Engineer: What surface does this minibinder cover on its target, an NADPH-dependent FMN reductase-like domain-containing protein? These are the sequences.

Target: MNAVRILGLCGSLRRGSYNRRLLDVAARELPESAVFEVFDRLGGIPPYSEDIPAPAAVTALREAIRDADGMLIATPEYNASLPGQLKNALDWASRPFPDNALRDKPVVVVGASTGLFGAVWAQAELRKVLTTIGAQVVDAELPVGQAHGAFTSDGRLGDDRLRSELAGLIDRLACLSDHRVVEQCG

Starting binder: MSAREILRRLLRASQSSIRRFEKLLRKHEGSDDPETRADVRKFRRDIRQYRREIRDLRRLLRQ

The two are predicted to dock like this:
């Protein structure tokens, strides 16, 4: 039986970031049978250019996306937008167009910020980018605000409403990513 | 997927997002905390800009 494979991307390169913690918290809501892996080589990807062949890190990223059944992306908000290096990685992954690895890929976007509104503008921009690329983006956000106090010591979101919203988003992701399910998700 | 089809998807997603963002804004209106009130004012301005973008998308789709 083939396990559902979910690929995680974290928009923050810093180990221990709130968005990496959020990604890990969200992954715990996946079914135990699911395989979750984070692609951790985003920092080594050079600026996108049609003039150079895809570097090894880009080839690895494209393969990881292609092999995944669905994706979970956690983004901080830098200047009301997603981080430049995350956008750069997606620019590389969007090729070849239109038959890129992201095409029709189920994606859930989440985000954490120290501010009040939990990176919703970055999340919306990221969904716009992914939609334009051709991914199957769940039309929702998870706005984890005041991230410095958002996580419990046992690795969960402290806010009951956010926990419930997260569980629902992950259920939708798992459903859309599981090719064996005949019923519609959401 | 055509450029027009992409614009339709972006319009629908933006309309859905703005409804959710307005709910999020309302949850924090009425706070006495000065820092929260400043954040709310900025968020309200950002929502107004987003509404303008939605109107622009509609215009493009009607052409």
């Amino acid at each position: 039986m083939n396990a559902v494979r979910i690929l995680g991307l974290c928009g923050s390169l810093r180990r221990g970031s709130y968005n990496r913690r959020l990604l890990d918290v969200a992954a715990r809501e996946l079914p135990e049978s699911a395989v979750f892996e984070v692609f951790d080589r985003l920092g080594g990807i050079p600026p996108y250019s049609e003039d150079i062949p895809a570097p090894a890190a880009v080839t690895a990223l494209r393969e990881a996306i292609r092999d995944a059944d669905g994706m979970l992306i956690a983004t901080p908000e830098y200047n009301a937008s997603l981080p430049g290096q995350l956008k750069n990685a997606l620019d590389w992954a969007s090729r070849p167009f239109p038959d890129n690895a992201l095409r029709d890929k189920p994606v859930v976007v989440v985000g954490a910020s120290t501010g009040l509104f939990g990176a919703v503008w970055a999340q919306a921009e990221l969904r716009k980018v992914l939609t334009t690329i051709g991914a199957q983006v769940v039309d929702a956000e998870l706005p984890v605000g005041q991230a410095h106090g958002a996580f419990t010591s046992d690795g969960r979101l402290g806010d009951d409403r956010l926990r419930s919203e997260l569980a629902g988003l992950i259920d939708r992701l798992a459903c859309l990513s599981d090719h064996r399910v005949v019923e519609q998700c959401g | 997927m055509s450029a027009r089809e992409i614009l339709r998807r972006l319009l629908r997603a933006s309309q859905s997002s703005i409804r959710r963002f307005e709910k999020l804004l309302r949850k924090h209106e009425g706070s006495d905390d000065p820092e929260t009130r400043a954040d709310v004012r900025k968020f309200r301005r950002d929502i107004r800009q987003y509404r303008r973008e939605i109107r622009d998308l509609r215009r493009l789709l009607r052409q």

Analyst: Its two helices cover a helical stretch of the target, from Val120 to Thr131, and the flanking loops. Leu116, Phe117 and Trp121 form a hydrophobic patch, while Arg127, Lys128, Asp139 and Glu141 supply charges. All structures and binding effects here come from prediction, not laboratory measurement. Every substitution is in the binder, and residues numbered above 63 are the target's. Each design is compared with the baseline, the best so far.

Engineer: What would you anticipate from phenylalanine 43 to tyrosine with tyrosine 50 to phenylalanine?

Analyst: A large predicted decline. On the second helix, position 43 still meets target Phe117, Val120 and Trp121, and position 50 still meets Trp121. Burying a hydroxyl at 43 may be costly, but unchanged contacts leave the cause open.

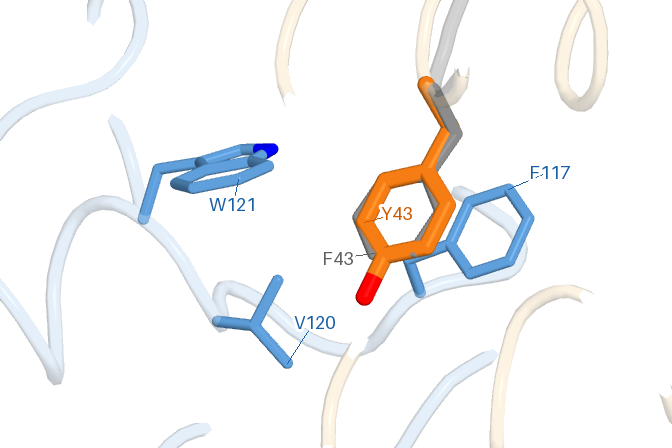
Phenylalanine 43 to tyrosine beside Phe117, Val120 and Trp121, with the old side chain gray, the new one orange and target residues blue. Dashes in these pictures mark polar contacts in a single prediction; the text follows the consensus of the predictions, so the two can differ.

Engineer: Predict how leucine 10 to alanine with phenylalanine 43 to methionine shifts affinity.

Analyst: Sharply downward, by prediction. On the first helix, Leu10 rests against target Lys128 and Thr131, which alanine no longer holds. Met43 keeps the ring's partners but is more flexible, so either substitution could be responsible.

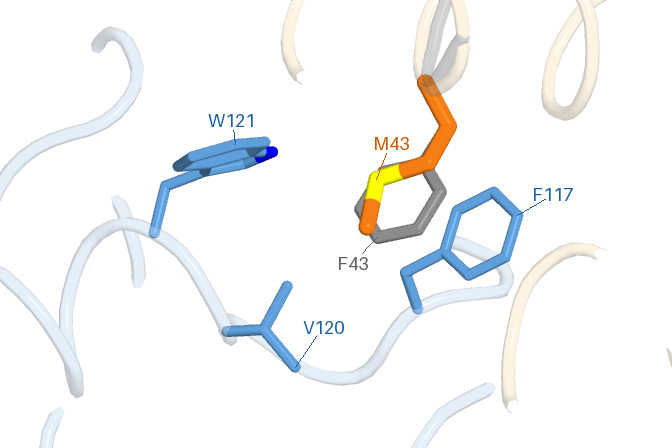
Phenylalanine 43 to methionine beside target Phe117, Val120 and Trp121.

Engineer: Which way would isoleucine 6 to methionine, serine 16 to alanine, phenylalanine 43 to methionine and tyrosine 50 to leucine move binding?

Analyst: Far downward in the model. The pose shifts, and although Met6 settles against target Thr131 and Thr132, Ala16 cannot hydrogen-bond to Asp139, Met43 loses Val120 and Leu50 leaves Trp121. The blame cannot be divided.

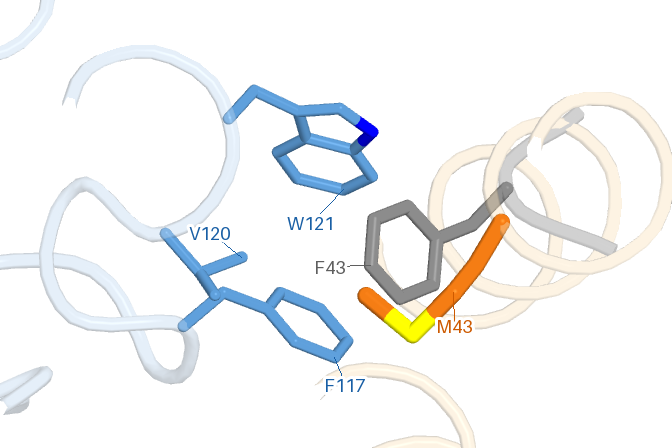
Phenylalanine 43 to methionine near target Phe117, Val120 and Trp121, with the old binder laid onto the new pose.

Engineer: Is binding lost with arginine 12 to alanine and aspartate 46 to valine?

Analyst: Yes, predicted binding falls steeply. Position 12 only grazes target Asp139 either way, and Val46 lies against Trp121 as aspartate does. Binder Phe21 loses Glu141 and Leu24 loses Pro143. Perhaps branched valine fits poorly, though it is not isolated.

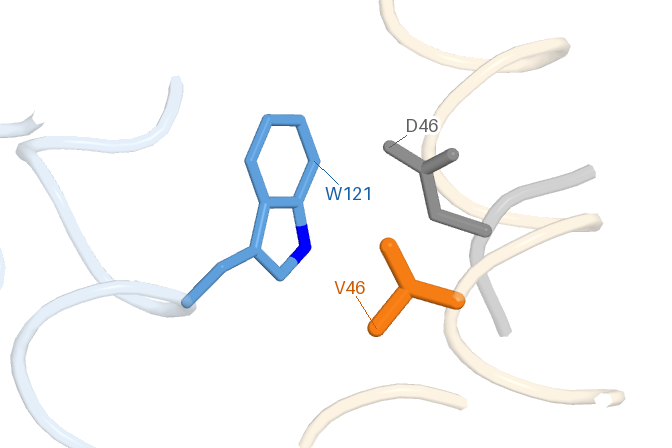
Aspartate 46 to valine beside target Trp121.

Engineer: Should I expect leucine 10 to glutamine with phenylalanine 21 to lysine to boost binding?

Analyst: No, expect a decline. Gln10 gives up leucine's packing. Lys21 gains a salt bridge to target Glu141 and a hydrogen bond to Val120's backbone, but loses Ala124 and brings positive charge near Arg127. The polar gains apparently don't repay the hydrophobic losses.

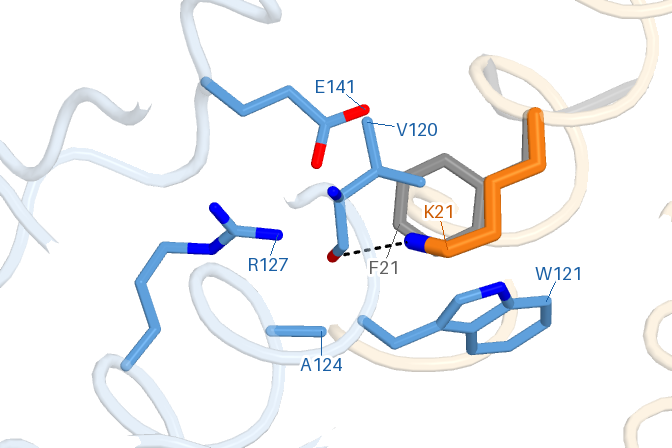
Phenylalanine 21 to lysine among target Val120, Trp121, Ala124, Arg127 and Glu141.

Engineer: What outcome would you anticipate from leucine 24 to glutamine with histidine 28 to tryptophan?

Analyst: A predicted decline. Gln24 keeps target Pro143 but loses Phe117, while Trp28 covers the same Leu116 and Phe117 as histidine. The larger ring finds no new partner, and the lost leucine packing may matter.

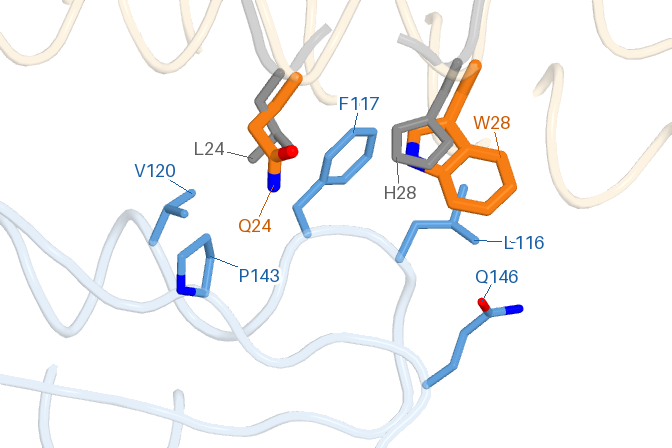
Histidine 28 to tryptophan and leucine 24 to glutamine near target Leu116, Phe117 and Pro143.

Engineer: Predict the direction for arginine 20 to histidine with aspartate 39 to phenylalanine.

Analyst: Affinity likely drops a long way. Arg20 forms salt bridges with target Asp139 and Glu141 and hydrogen-bonds to Asp139's backbone. Shorter, mostly neutral histidine only leans on Glu141. Phe39 trades Leu116 for Phe117 and Trp121, which seemingly cannot compensate.

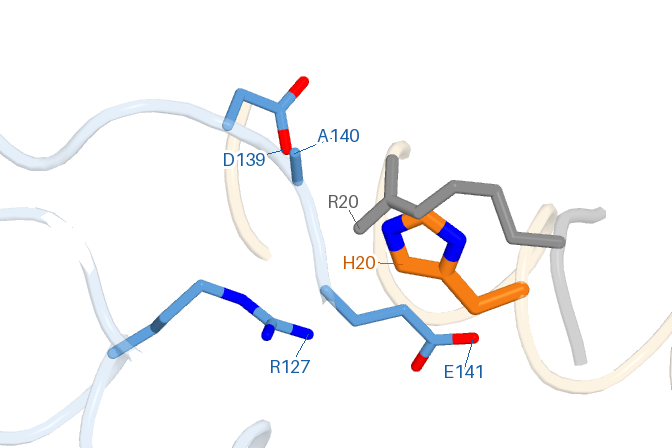
Arginine 20 to histidine near target Arg127, Asp139, Ala140 and Glu141.

Engineer: In what direction, if any, would valine 40 to tryptophan move binding?

Analyst: Downward, in the prediction. Both side chains merely brush target Phe117, so the bulk adds no packing of its own. Nearby, binder Thr36 and Asp39 adjust around Leu116, but the contacts don't explain the drop.

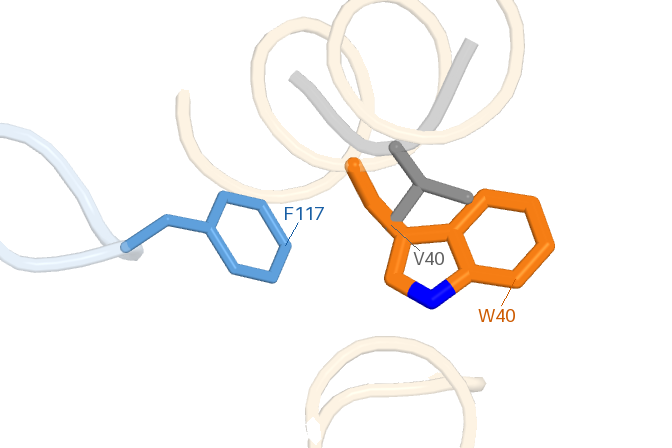
Valine 40 to tryptophan beside target Phe117.

Engineer: Is binding lost with alanine 13 to leucine?

Analyst: No, predicted binding improves, and this becomes the baseline. Alanine on the first helix scarcely reaches target Asp139, whereas leucine nestles against Thr131, Val137 and Asp139. It probably fills space that alanine leaves empty.

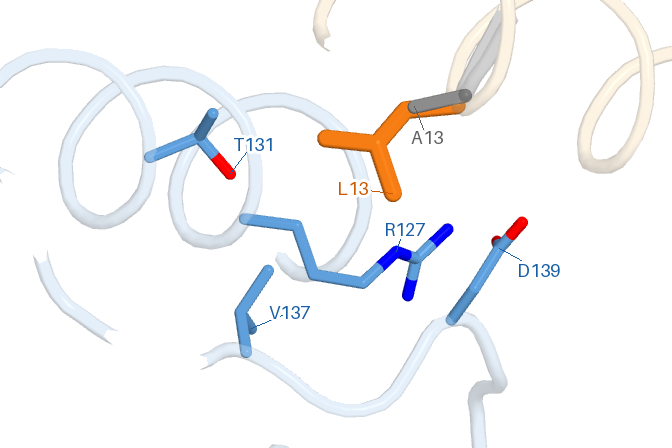
Alanine 13 to leucine among target Arg127, Thr131, Val137 and Asp139.

Engineer: Should I expect a boost from leucine 13 to tyrosine with aspartate 46 to leucine?

Analyst: No, expect a large decline. Tyr13 keeps leucine's partners and adds a hydrogen bond to target Val137's backbone. Leu46 reaches Ala80 as well as Trp121, while binder Phe21 loses Glu141. Either larger side chain may crowd the interface.

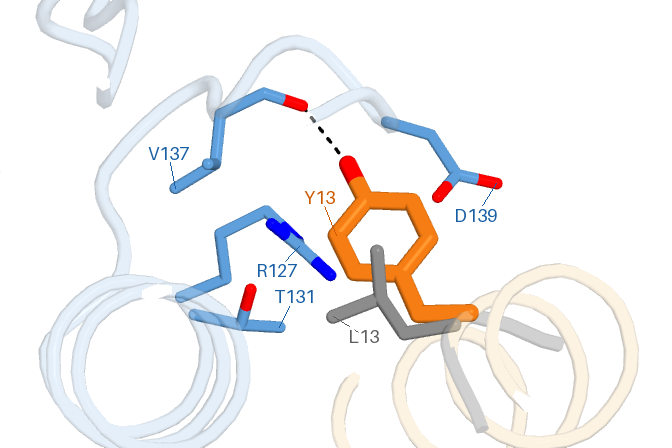
Leucine 13 to tyrosine among target Arg127, Thr131, Val137 and Asp139.

Engineer: What would you anticipate from leucine 13 to threonine with lysine 23 to arginine?

Analyst: A decline in predicted binding. Threonine keeps target Asp139 but loses Thr131 and Val137. Position 23 has no lasting target contact either way, so the shorter side chain at 13 is the likelier cause.

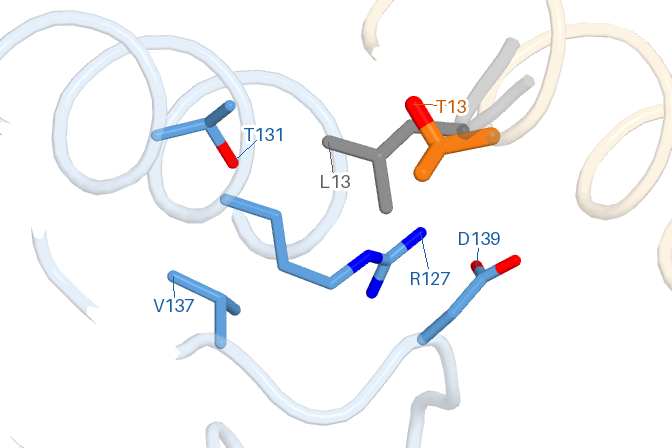
Leucine 13 to threonine among target Arg127, Thr131, Val137 and Asp139.

Engineer: Predict how methionine 1 to valine with aspartate 39 to proline shifts affinity.

Analyst: Affinity is likely unchanged, and the baseline stays. Val1 loses methionine's faint touches on target Arg103, Thr131 and Gly134. Pro39 rests on Leu116, which aspartate only skims in this baseline. Both differences look minor.

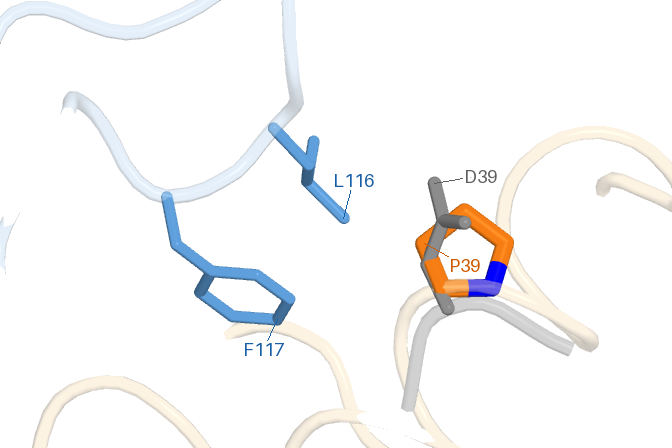
Aspartate 39 to proline beside target Leu116 and Phe117.

Engineer: Which way would aspartate 46 to tryptophan move binding?

Analyst: Steeply downward in the model. Tryptophan adds target Ala80 to the Trp121 contact, yet binder Phe21 loses Glu141, as in the valine and leucine designs. This lone substitution suggests that hydrophobic bulk at 46 disturbs the fit.

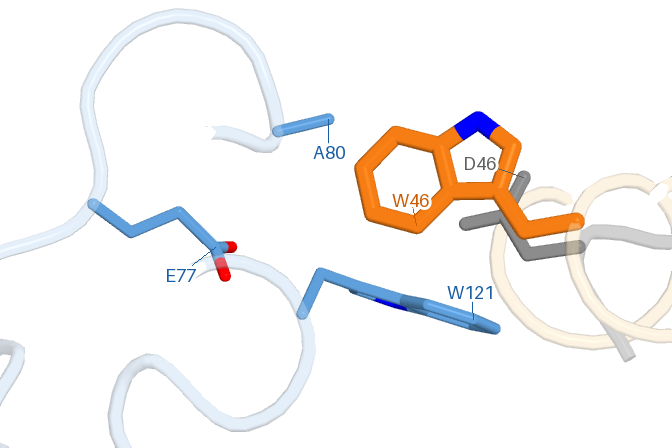
Aspartate 46 to tryptophan near target Glu77, Ala80 and Trp121.

Engineer: Is binding lost with methionine 1 to valine, threonine 36 to isoleucine, aspartate 46 to serine and isoleucine 54 to valine?

Analyst: No, a gain is predicted, and all four enter the baseline. Val1 now makes backbone hydrogen bonds with target Arg103 and Asp104, and Ser46 hydrogen-bonds to Trp121, where aspartate only packs. Ile36 keeps threonine's Leu116 contact, and position 54 stays off the target. Binder Leu13 trades Thr131 for Arg127 and Lys128. Small, polar serine plausibly suits its site, but no single substitution can take the credit.

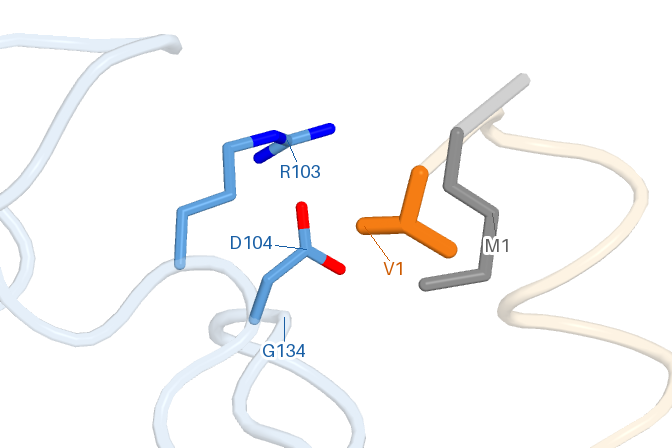
Methionine 1 to valine near target Arg103, Asp104 and Gly134, with the old binder laid onto the new pose.

Engineer: Should I expect aspartate 39 to proline with lysine 42 to arginine to boost binding?

Analyst: Yes, a boost is likely, and both join the baseline. Arg42 extends lysine's contact with target Trp121 to Ala80, while Pro39 keeps Phe117 and releases Trp121. Arginine's flat end suits an aromatic neighbour. The earlier neutral design with Pro39 hints that Arg42 matters more, without establishing it.

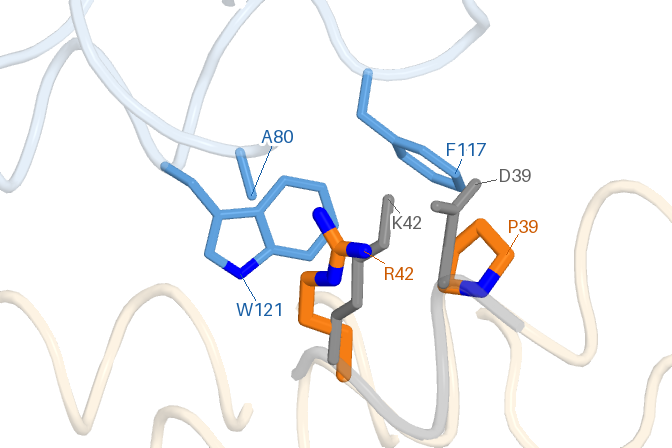
Aspartate 39 to proline and lysine 42 to arginine near target Ala80, Phe117 and Trp121.

Engineer: What outcome would you anticipate from phenylalanine 21 to serine?

Analyst: A large predicted decline. The ring sits against target Val120, Trp121 and Ala124, whereas serine hardly reaches the first two. Binder Val1 also loses its hydrogen bonds. Polar contacts gained elsewhere apparently cannot replace this hydrophobic anchor.

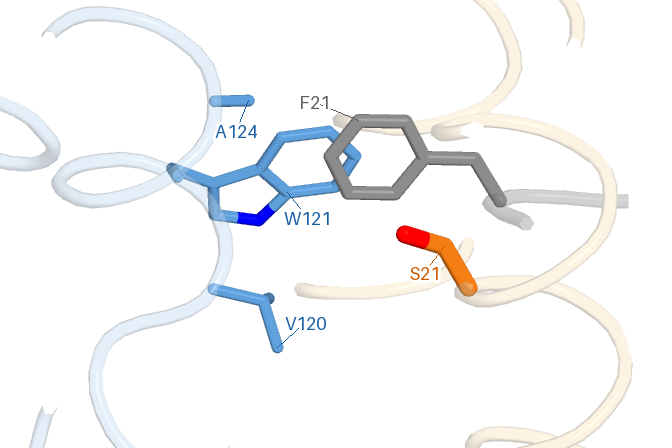
Phenylalanine 21 to serine beside target Val120, Trp121 and Ala124.

Engineer: Predict the direction for phenylalanine 21 to glutamine with tyrosine 50 to lysine.

Analyst: Affinity likely drops sharply. Gln21 only brushes target Trp121 and Ala124, and binder Ser46 loses its hydrogen bond. Position 50 is marginal here with either residue, so losing the ring at 21 is the likelier cause.

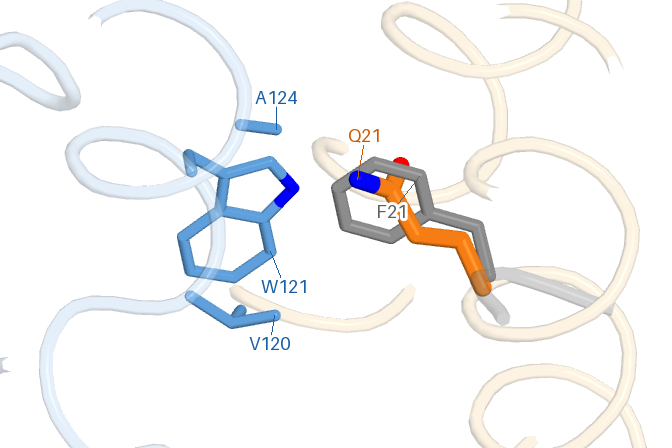
Phenylalanine 21 to glutamine beside target Val120, Trp121 and Ala124.

Engineer: Which way would arginine 20 to asparagine with arginine 42 to phenylalanine move binding?

Analyst: Far downward, by prediction. Asn20 forfeits the salt bridge and backbone hydrogen bond with target Asp139 and only grazes Glu141. Phe42 keeps Trp121 but loses Ala80. Both losses may contribute.

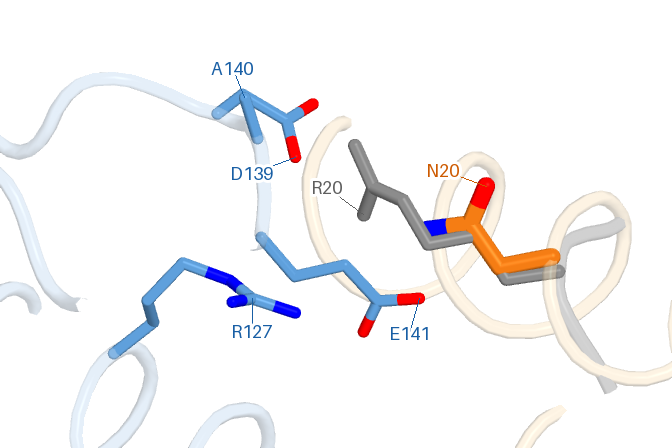
Arginine 20 to asparagine near target Arg127, Asp139, Ala140 and Glu141.

Engineer: Which design is best overall, and what does this target want?

Analyst: The best carries Val1, Leu13, Ile36, Pro39, Arg42, Ser46 and Val54. It is predicted to bind far better than the start, with a confidently modelled interface.

Final binder: VSAREILRRLLRLSQSSIRRFEKLLRKHEGSDDPEIRAPVRRFRRSIRQYRREVRDLRRLLRQ

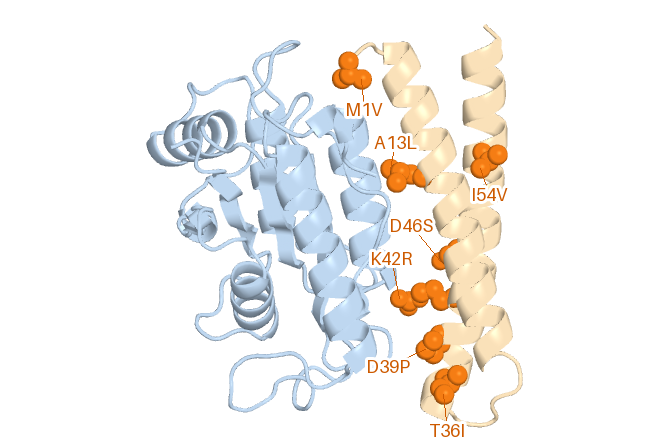
The whole final complex, with the target pale blue, the binder pale orange and side chains that differ from the start as orange spheres.

Analyst: The predictions favor phenylalanines at binder positions 21 and 43 against the target's Trp121 patch, with small, polar Ser46 and long Arg42 alongside. Along the first helix, they favor leucines at 10 and 13 for packing, Ser16 to hydrogen-bond with Asp139, and Arg20 to pair with its charge. His28, Ile36 and Pro39 cover the Leu116 and Phe117 loop.

The firmest evidence, from single substitutions, supports Leu13 and Phe21 and argues against tryptophan at 40 or 46. The combined designs also suggest avoiding polar residues at 21, shorter ones at 20 and hydrophobic ones at 46. Extra bulk appears to help only where there is room for it.